# Fitting a nanobody to a charged helical surface

This site posed a problem of mixed chemistry: acidic and basic side chains lay interspersed with hydrophobic ones, mostly on helices, so a binder had to cover greasy surface without stranding charges. The target was the UPF0122 protein E7480_05915 from Eubacteriales, possibly a single domain of it. All structures and binding effects here are model predictions, and experiments might show otherwise.

Target sequence: MYEKDLRLSILLDFYGELLTDKQRQAIEYYYDEDMSLSEIAEHLFISRQGVRDSIKRGEQMLYNMEAKLGLAARFEQQKKNADEILRLTGEISDINLKRSCVPDISVRADKITALAKEILR

Starting nanobody: EVQLLESGGGLVQPGGSLRLSCAASGRRLNLYIMAWFRQAPGKERELVSEITSYGTTFYADSVKGRFTISRDNSKNTLYLQMNSLKPEDTAVYYCNAAGFRGPRPVEYWGQGTLVTVSS

Modelled complex:
């Protein structure tokens, strides 16, 4: 089963201002709203072929920008790192409660947890 | 635009269970931190539970061991399994999604679903 490419939605959030309005709208309708090419063509008042061309050119622009700038990939890695920090601070808190019961350790773990959650939100 | 729709609330006796659902449209839930908040009459809205886009979960002390947050990405739906319900769990429960559109932070709220725990 073909799976919707979530990466294009993410790239659109970073680079969508570099696309023409038609390219941006066609990609949003196709990938975010799951519209058919025919439905998009009606909304944008262009042919089905025009929709297909707009999507292809927009996709190429998005991939080219990400290849050059890597903003989406770097942002995703930062979020993954923040989530790993959350997991590790949870383990630190569990170990402390089960073995040491040092209140100052729990306070620091809670503060680190709060900072990592802020990165993810 | 992202829209969140809660369901599953209702009246239940103490010790009972309910399962809340939050169906999302507009974007995939796995891009966001999803959370349940609740607001009892006359009180401020409080965090009940959250689950990160990577699956890490958190629970308020008052619900630990009784509530379980989960997500089904194929159905684009967030769940809250509430067991061993108490009268103090009575509140309107809200679904929340937070995350980013590109580098820009965004946050979305559902309309809420009422849970009443009463004898």
């Amino acid at each position: 089963m073909y799976e919707k490419d979530l990466r294009l939605s993410i790239l659109l959030d970073f680079y969508g201002e570099l696309l023409t309005d038609k390219q941006r709208q066609a990609i949003e309708y196709y990938y975010d709203e799951d519209m058919s090419l025919s439905e998009i063509a009606e909304h944008l008042f262009i042919s089905r072929q025009g929709v297909r061309d707009s999507i292809k050119r927009g996709e190429q622009m998005l991939y080219n920008m990400e290849a050059k700038l890597g903003l989406a990939a770097r942002f995703e890695q930062q979020k993954k790192n923040a989530d790993e920090i959350l997991r590790l601070t949870g383990e630190i808190s569990d170990i402390n409660l089960k073995r040491s019961c040092v209140p100052d350790i729990s306070v620091r773990a809670d503060k680190i947890t709060a900072l990592a959650k802020e990165i993810l939100r | 635009e992202v829209q969140l729709l809660e369901s599953g609330g209702g009246l239940v006796q103490p010790g009972g269970s309910l399962r809340l659902s939050c169906a999302a449209s507009g974007r995939r839930l796995n891009l966001y931190i999803m959370a349940w908040f609740r607001q009892a009459p006359g009180k401020e809205r409080e965090l009940v539970s959250e689950i990160t886009s990577y699956g890490t979960t958190f629970y308020a002390d008052s619900v630990k061991g009784r509530f379980t947050i989960s997500r089904d990405n194929s159905k684009n739906t967030l769940y809250l399994q509430m067991n061993s319900l108490k009268p103090e769990d009575t509140a309107v429960y809200y679904c929340n999604a937070a995350g980013f559109r590109g580098p820009r932070p965004v946050e979305y709220w559902g309309q809420g679903t009422l849970v009443t725990v009463s004898s």

Residues are numbered sequentially along each chain, not by an antibody scheme. Every change was made in the nanobody, on the best design so far, here called the working design.

## F100H and E107D

Introduced into the starting design, F100H and E107D produced no net change in predicted binding. In CDR3, Phe100 had packed against the target's Phe75, Ile119, Leu120 and Arg121. The more polar histidine gave up Ile119 and Leu120 but formed hydrogen bonds involving the backbone, with Lys79 and Arg121. The shorter Asp107 lost glutamate's salt bridge to Arg121. New salt bridges elsewhere may have compensated, and the pair was not kept.

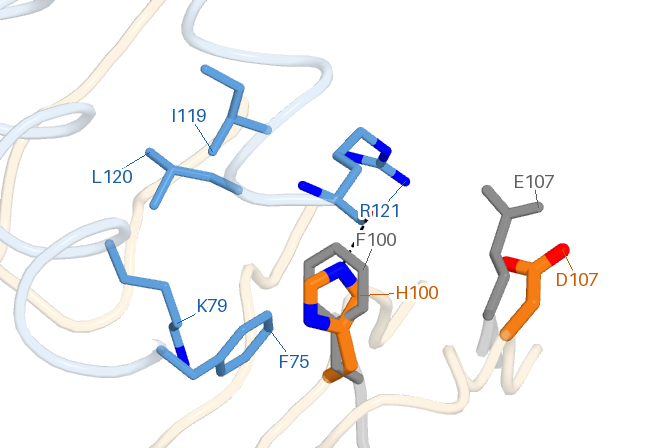
F100H and E107D near the target's Phe75, Ile119, Leu120 and Arg121, with old side chains gray, new ones orange and target residues blue. Throughout, dashed lines are the polar contacts of just the one model drawn; some don't hold up in repeat predictions, and the text doesn't count them.

## Y54R and G102D

Y54R and G102D made predicted binding far weaker, and no reliable pose emerged. Tyr54 in CDR2 had lain against the target's Lys79, Lys80 and Asp83 and hydrogen-bonded to Glu76, while Gly102 in CDR3 grazed Asp13. Each change plausibly put like charges together, but their effects could not be separated.

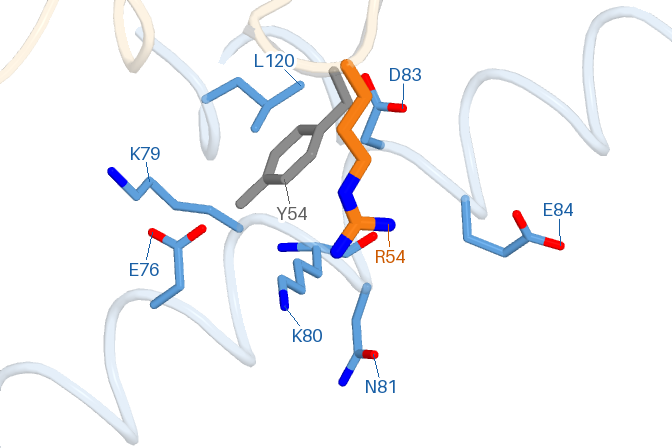
Y54R, laid onto the earlier pose, near the target's Glu76, Lys79, Lys80 and Asp83.

## R28E and Y54Q

After R28E and Y54Q, the nanobody was predicted to bind far more loosely, with no dependable placement. Arg28 in CDR1 had held no steady contact, though reversing its charge could have mattered near acidic target residues. Glutamine lacked the ring that Tyr54 laid against the target's lysines. Either change could have been responsible.

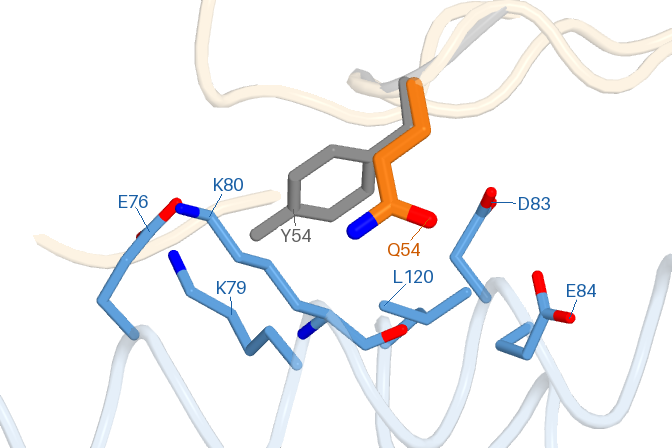
Y54Q, laid onto the earlier pose, near the target's Lys79, Lys80 and Asp83.

## P103F

In the P103F variant, predicted binding was stronger than in the working design. Pro103 in CDR3 had touched only the target's Phe14, whereas phenylalanine reached Phe75 as well. The larger ring probably covered this aromatic patch better, outweighing a lost contact between the nanobody's Phe58 and the target's Thr113. The change was carried forward.

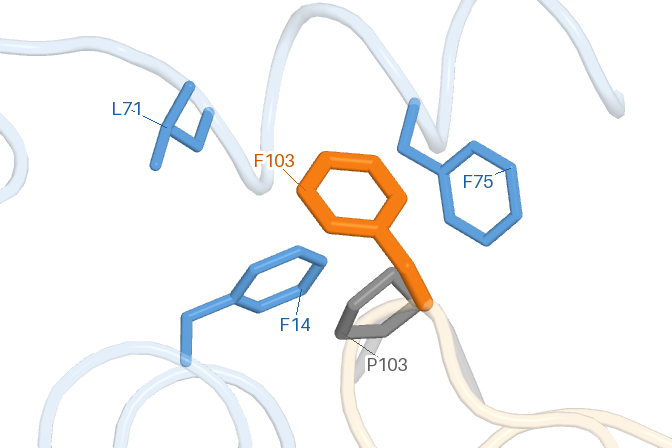
P103F beside the target's Phe14, Leu71 and Phe75.

## G102N

Introduced next door, G102N produced a large loss in predicted binding. Glycine had only brushed the target's Asp13, Phe14 and Phe75, and asparagine made a backbone-to-backbone hydrogen bond with Asp13. Despite this and other new contacts, the nanobody's Tyr54 lost a hydrogen bond to Glu76, its Asn96 lost one to Arg121, and its Phe100 left Leu120. The loop may have needed glycine's small size or flexibility to sit properly.

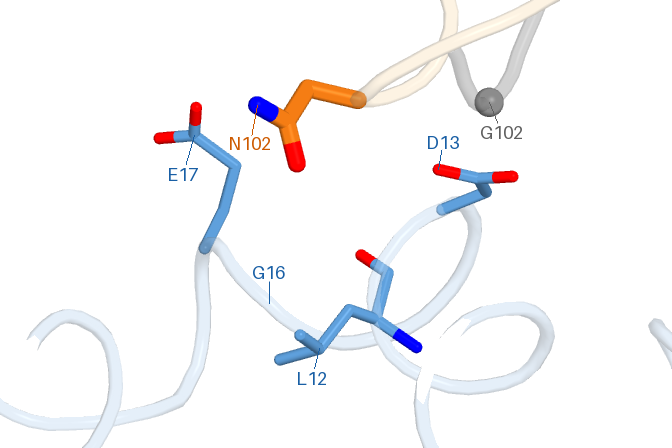
G102N near the target's Asp13 and Glu17, with the old binder laid onto the new pose.

## N30S

N30S made no appreciable difference to predicted binding. Both small polar side chains merely grazed the target's Leu6 from CDR1, so little seemed at stake. Asn30 stayed.

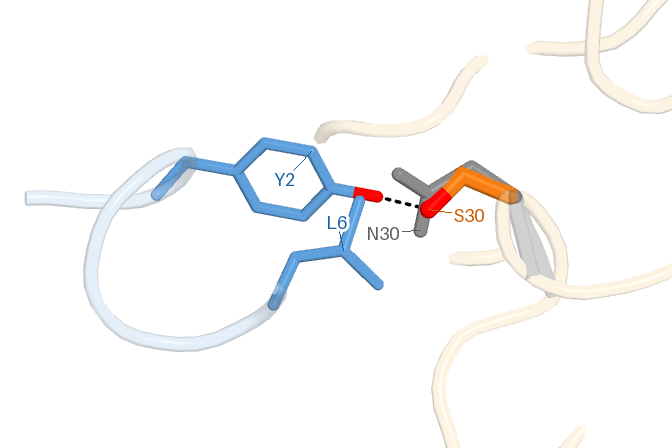
N30S near the target's Tyr2 and Leu6.

## R28K

After R28K, the nanobody was expected to bind about as before. Arg28, which in this working design rested on the target's Leu6, gave way to a lysine that packed against Tyr2 and formed a salt bridge with Asp34. One long cation apparently served about as well as another, and arginine was retained.

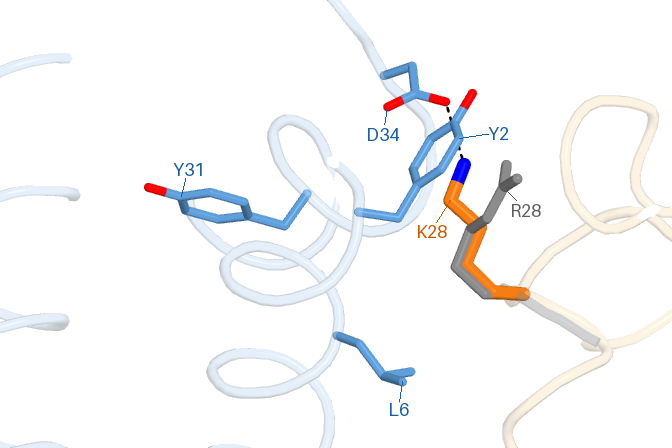
R28K among the target's Tyr2, Leu6, Tyr31 and Asp34.

## I33M and E107Q

With I33M and E107Q together, modelled binding was stronger than in the working design. Ile33 in CDR1 had packed against the target's Arg121, and the longer, flexible methionine also reached Lys117, plausibly suiting the aliphatic stems of both. Gln107 gave up the salt bridge to Arg121 and held no steady contact. Elsewhere, the nanobody's Tyr54 gained Leu120 and its Leu31 lost Ile10. Neither change could be credited alone, and both were carried forward.

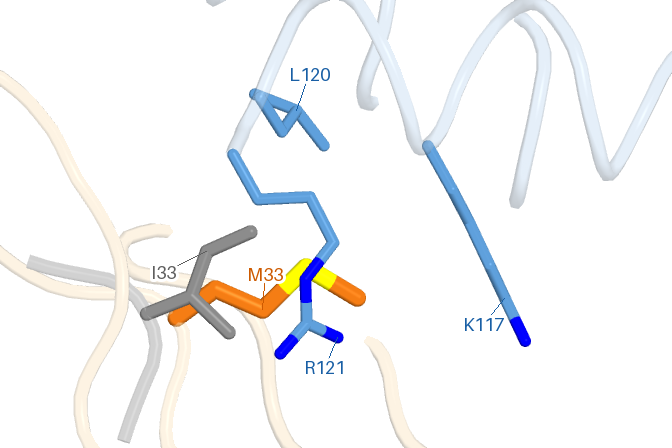
I33M beside the target's Lys117, Leu120 and Arg121.

## F58P

Introduced into the working design, F58P produced a large predicted loss in binding and left the pose uncertain. Phe58 in CDR2 had covered the target's Leu86 and Lys117. Proline removed that ring and may also have distorted the nanobody's strand, since it has no backbone amide hydrogen to donate.

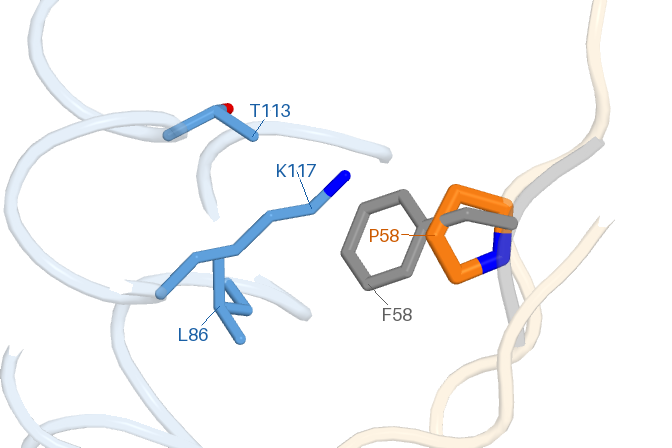
F58P, laid onto the earlier pose, near the target's Leu86, Thr113 and Lys117.

## T52R

T52R made predicted binding much weaker, again without a credible pose. Thr52 in CDR2 had hydrogen-bonded to the target's Asp83 while resting against Leu120. Arginine could in principle pair with the aspartate, but it was probably too long for this space, and it brought a positive charge near the target's Lys117.

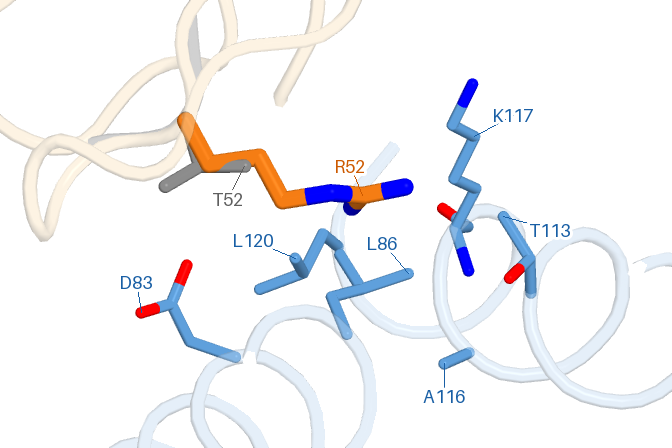
T52R, laid onto the earlier pose, among the target's Asp83, Lys117 and Leu120.

## G26D

After G26D, the nanobody was predicted to bind more tightly. Neither glycine nor aspartate made steady contact with the target, but the neighboring CDR1 arginines rearranged. Arg27 switched its salt bridge from the target's Asp13 to Asp34, and Arg28 paired with the target's Asp13 and Asp32. The effect was presumably indirect, perhaps through a loop shape that presented both arginines better. The change was carried forward.

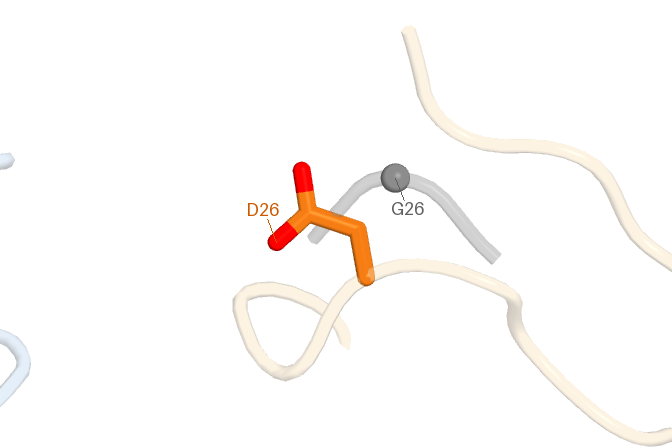
G26D, with no target residue close enough to be drawn.

## G99P

In the G99P variant, predicted binding was far weaker than in the working design. Gly99 in CDR3 had lightly touched the target's Leu120 and Arg121, whereas proline held no steady contact. The nanobody's Asn96 lost its hydrogen bond to Arg121, its Phe100 left Ile119, and its Leu31 left Ile10. This suggested that the loop needed a backbone shape that glycine adopts most easily.

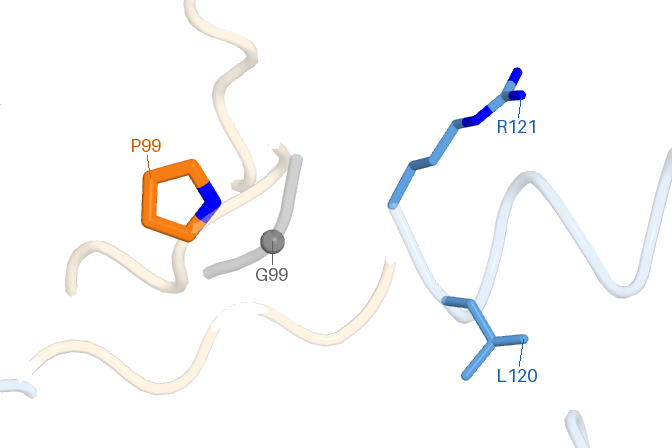
G99P near the target's Leu120 and Arg121.

## R27L and F58L

Introduced together, R27L and F58L produced a large loss in predicted binding, with no trustworthy pose. Besides pairing with the target's Asp34, Arg27 had packed against Leu6 and hydrogen-bonded to the backbone of the target's Tyr31. A leucine side chain could supply only the packing. At position 58, it offered Leu86 and Lys117 less surface than phenylalanine had. The share of each change remained unknown.

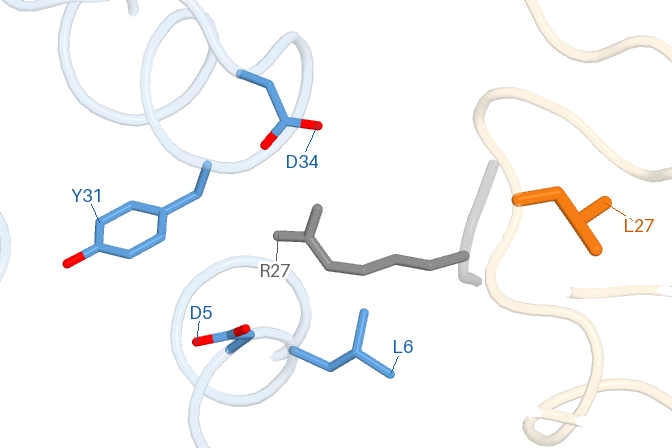
R27L, laid onto the earlier pose, near the target's Leu6, Tyr31 and Asp34.

## Y54Q

Y54Q on its own made predicted binding far weaker and left the complex poorly defined. In this working design, Tyr54 packed against the target's Lys79, Lys80 and Asp83 without its earlier hydrogen bonds, so the broad ring was probably what mattered. That fitted both earlier candidates that had replaced it, without clearing their accompanying changes.

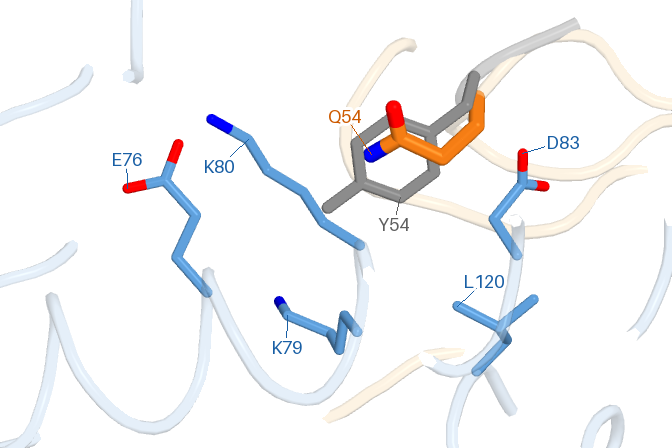
Y54Q, laid onto the earlier pose, beside the target's Lys79, Lys80 and Asp83.

## R28W and F58E

After R28W and F58E, the nanobody was expected to bind much more loosely, and no convincing pose was found. Arg28 had engaged the target's Ser9, Asp13 and Asp32, and tryptophan could not reproduce its salt bridges. Glutamate at position 58 might have paired with the target's Lys117, but it replaced the ring over Leu86 with a charge. Either change could account for the result.

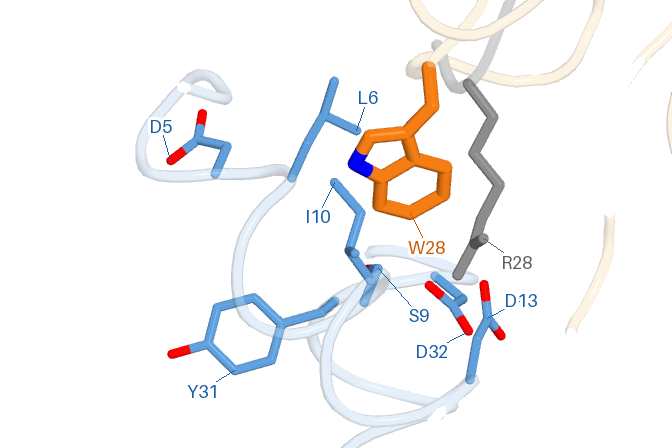
R28W, laid onto the earlier pose, near the target's Ser9, Asp13 and Asp32.

## Y32F

In the Y32F variant, predicted binding was about as strong as in the working design. Neither ring at this CDR1 position steadily touched the target, so the hydroxyl appeared dispensable. Tyrosine stayed.

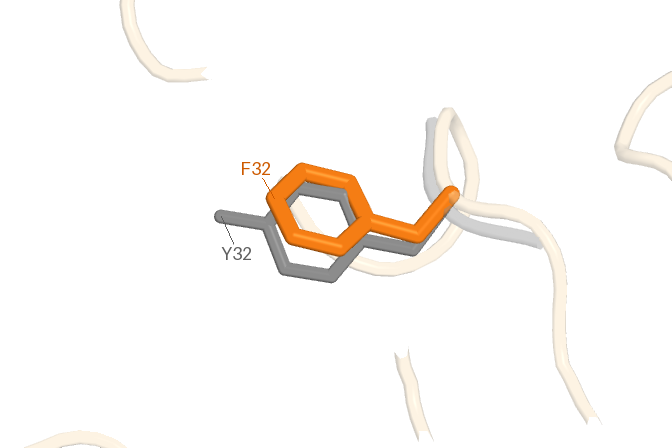
Y32F, with no target residue near enough to be drawn.

## G99A

Introduced into the working design, G99A produced a loss in predicted binding, though a smaller one than G99P. Like glycine, alanine only skimmed the target's Leu120 and Arg121. Farther away, the nanobody's Tyr54 regained Leu120 while its Arg28 lost the salt bridge to the target's Asp32. The local contacts did not explain the outcome, but a backbone preference for glycine would fit both substitutions. Gly99 stayed.

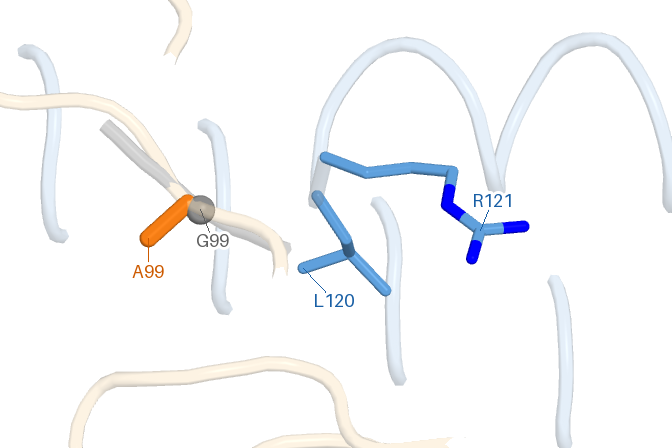
G99A near the target's Leu120 and Arg121.

## What this target wants from a binder

The best design combined G26D, I33M, P103F and E107Q. It had a confidently modelled interface and was predicted to bind far better than the starting nanobody.

Final nanobody: EVQLLESGGGLVQPGGSLRLSCAASDRRLNLYMMAWFRQAPGKERELVSEITSYGTTFYADSVKGRFTISRDNSKNTLYLQMNSLKPEDTAVYYCNAAGFRGFRPVQYWGQGTLVTVSS

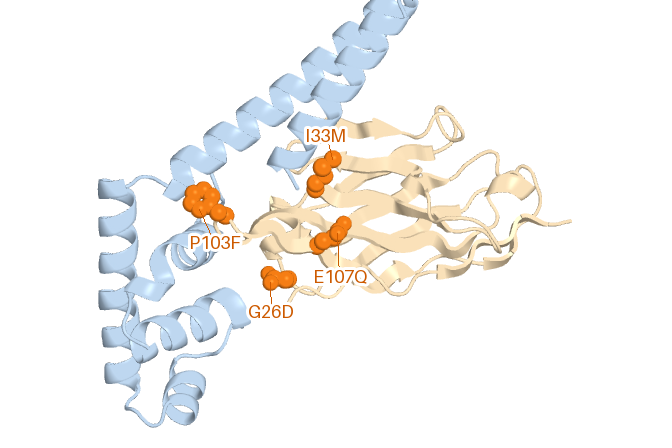
The whole final complex, with the target pale blue, the binder pale orange and side chains that differ from the start as orange spheres.

The predictions favored aromatic rings on the nanobody at position 54, against the target's Lys79 and Lys80, at 58, over Leu86 and Lys117, and at 103, against Phe14, Leu71 and Phe75. The nanobody's Phe100 covered the target's Phe75, Ile119 and Leu120, although histidine was tolerated there in a paired change.

They also favored positive charge facing the target's Asp13, Asp32 and Asp34, supplied by the nanobody's Arg27, Arg28 and Arg101, with Asp26 apparently helping indirectly. The target's Lys117 and Arg121 took salt bridges from the nanobody's Glu50 and packing from its Met33, while an acid at 107 was not required. The small hydroxyl-bearing Thr52 and Thr56 of the nanobody suited the target's Asp83.

On these predictions, a binder should avoid a long, charged side chain at 52, losing the rings at 54 or 58, and replacing the glycines at 99 or 102, which seemed to let CDR3 settle against the target despite hardly touching it themselves.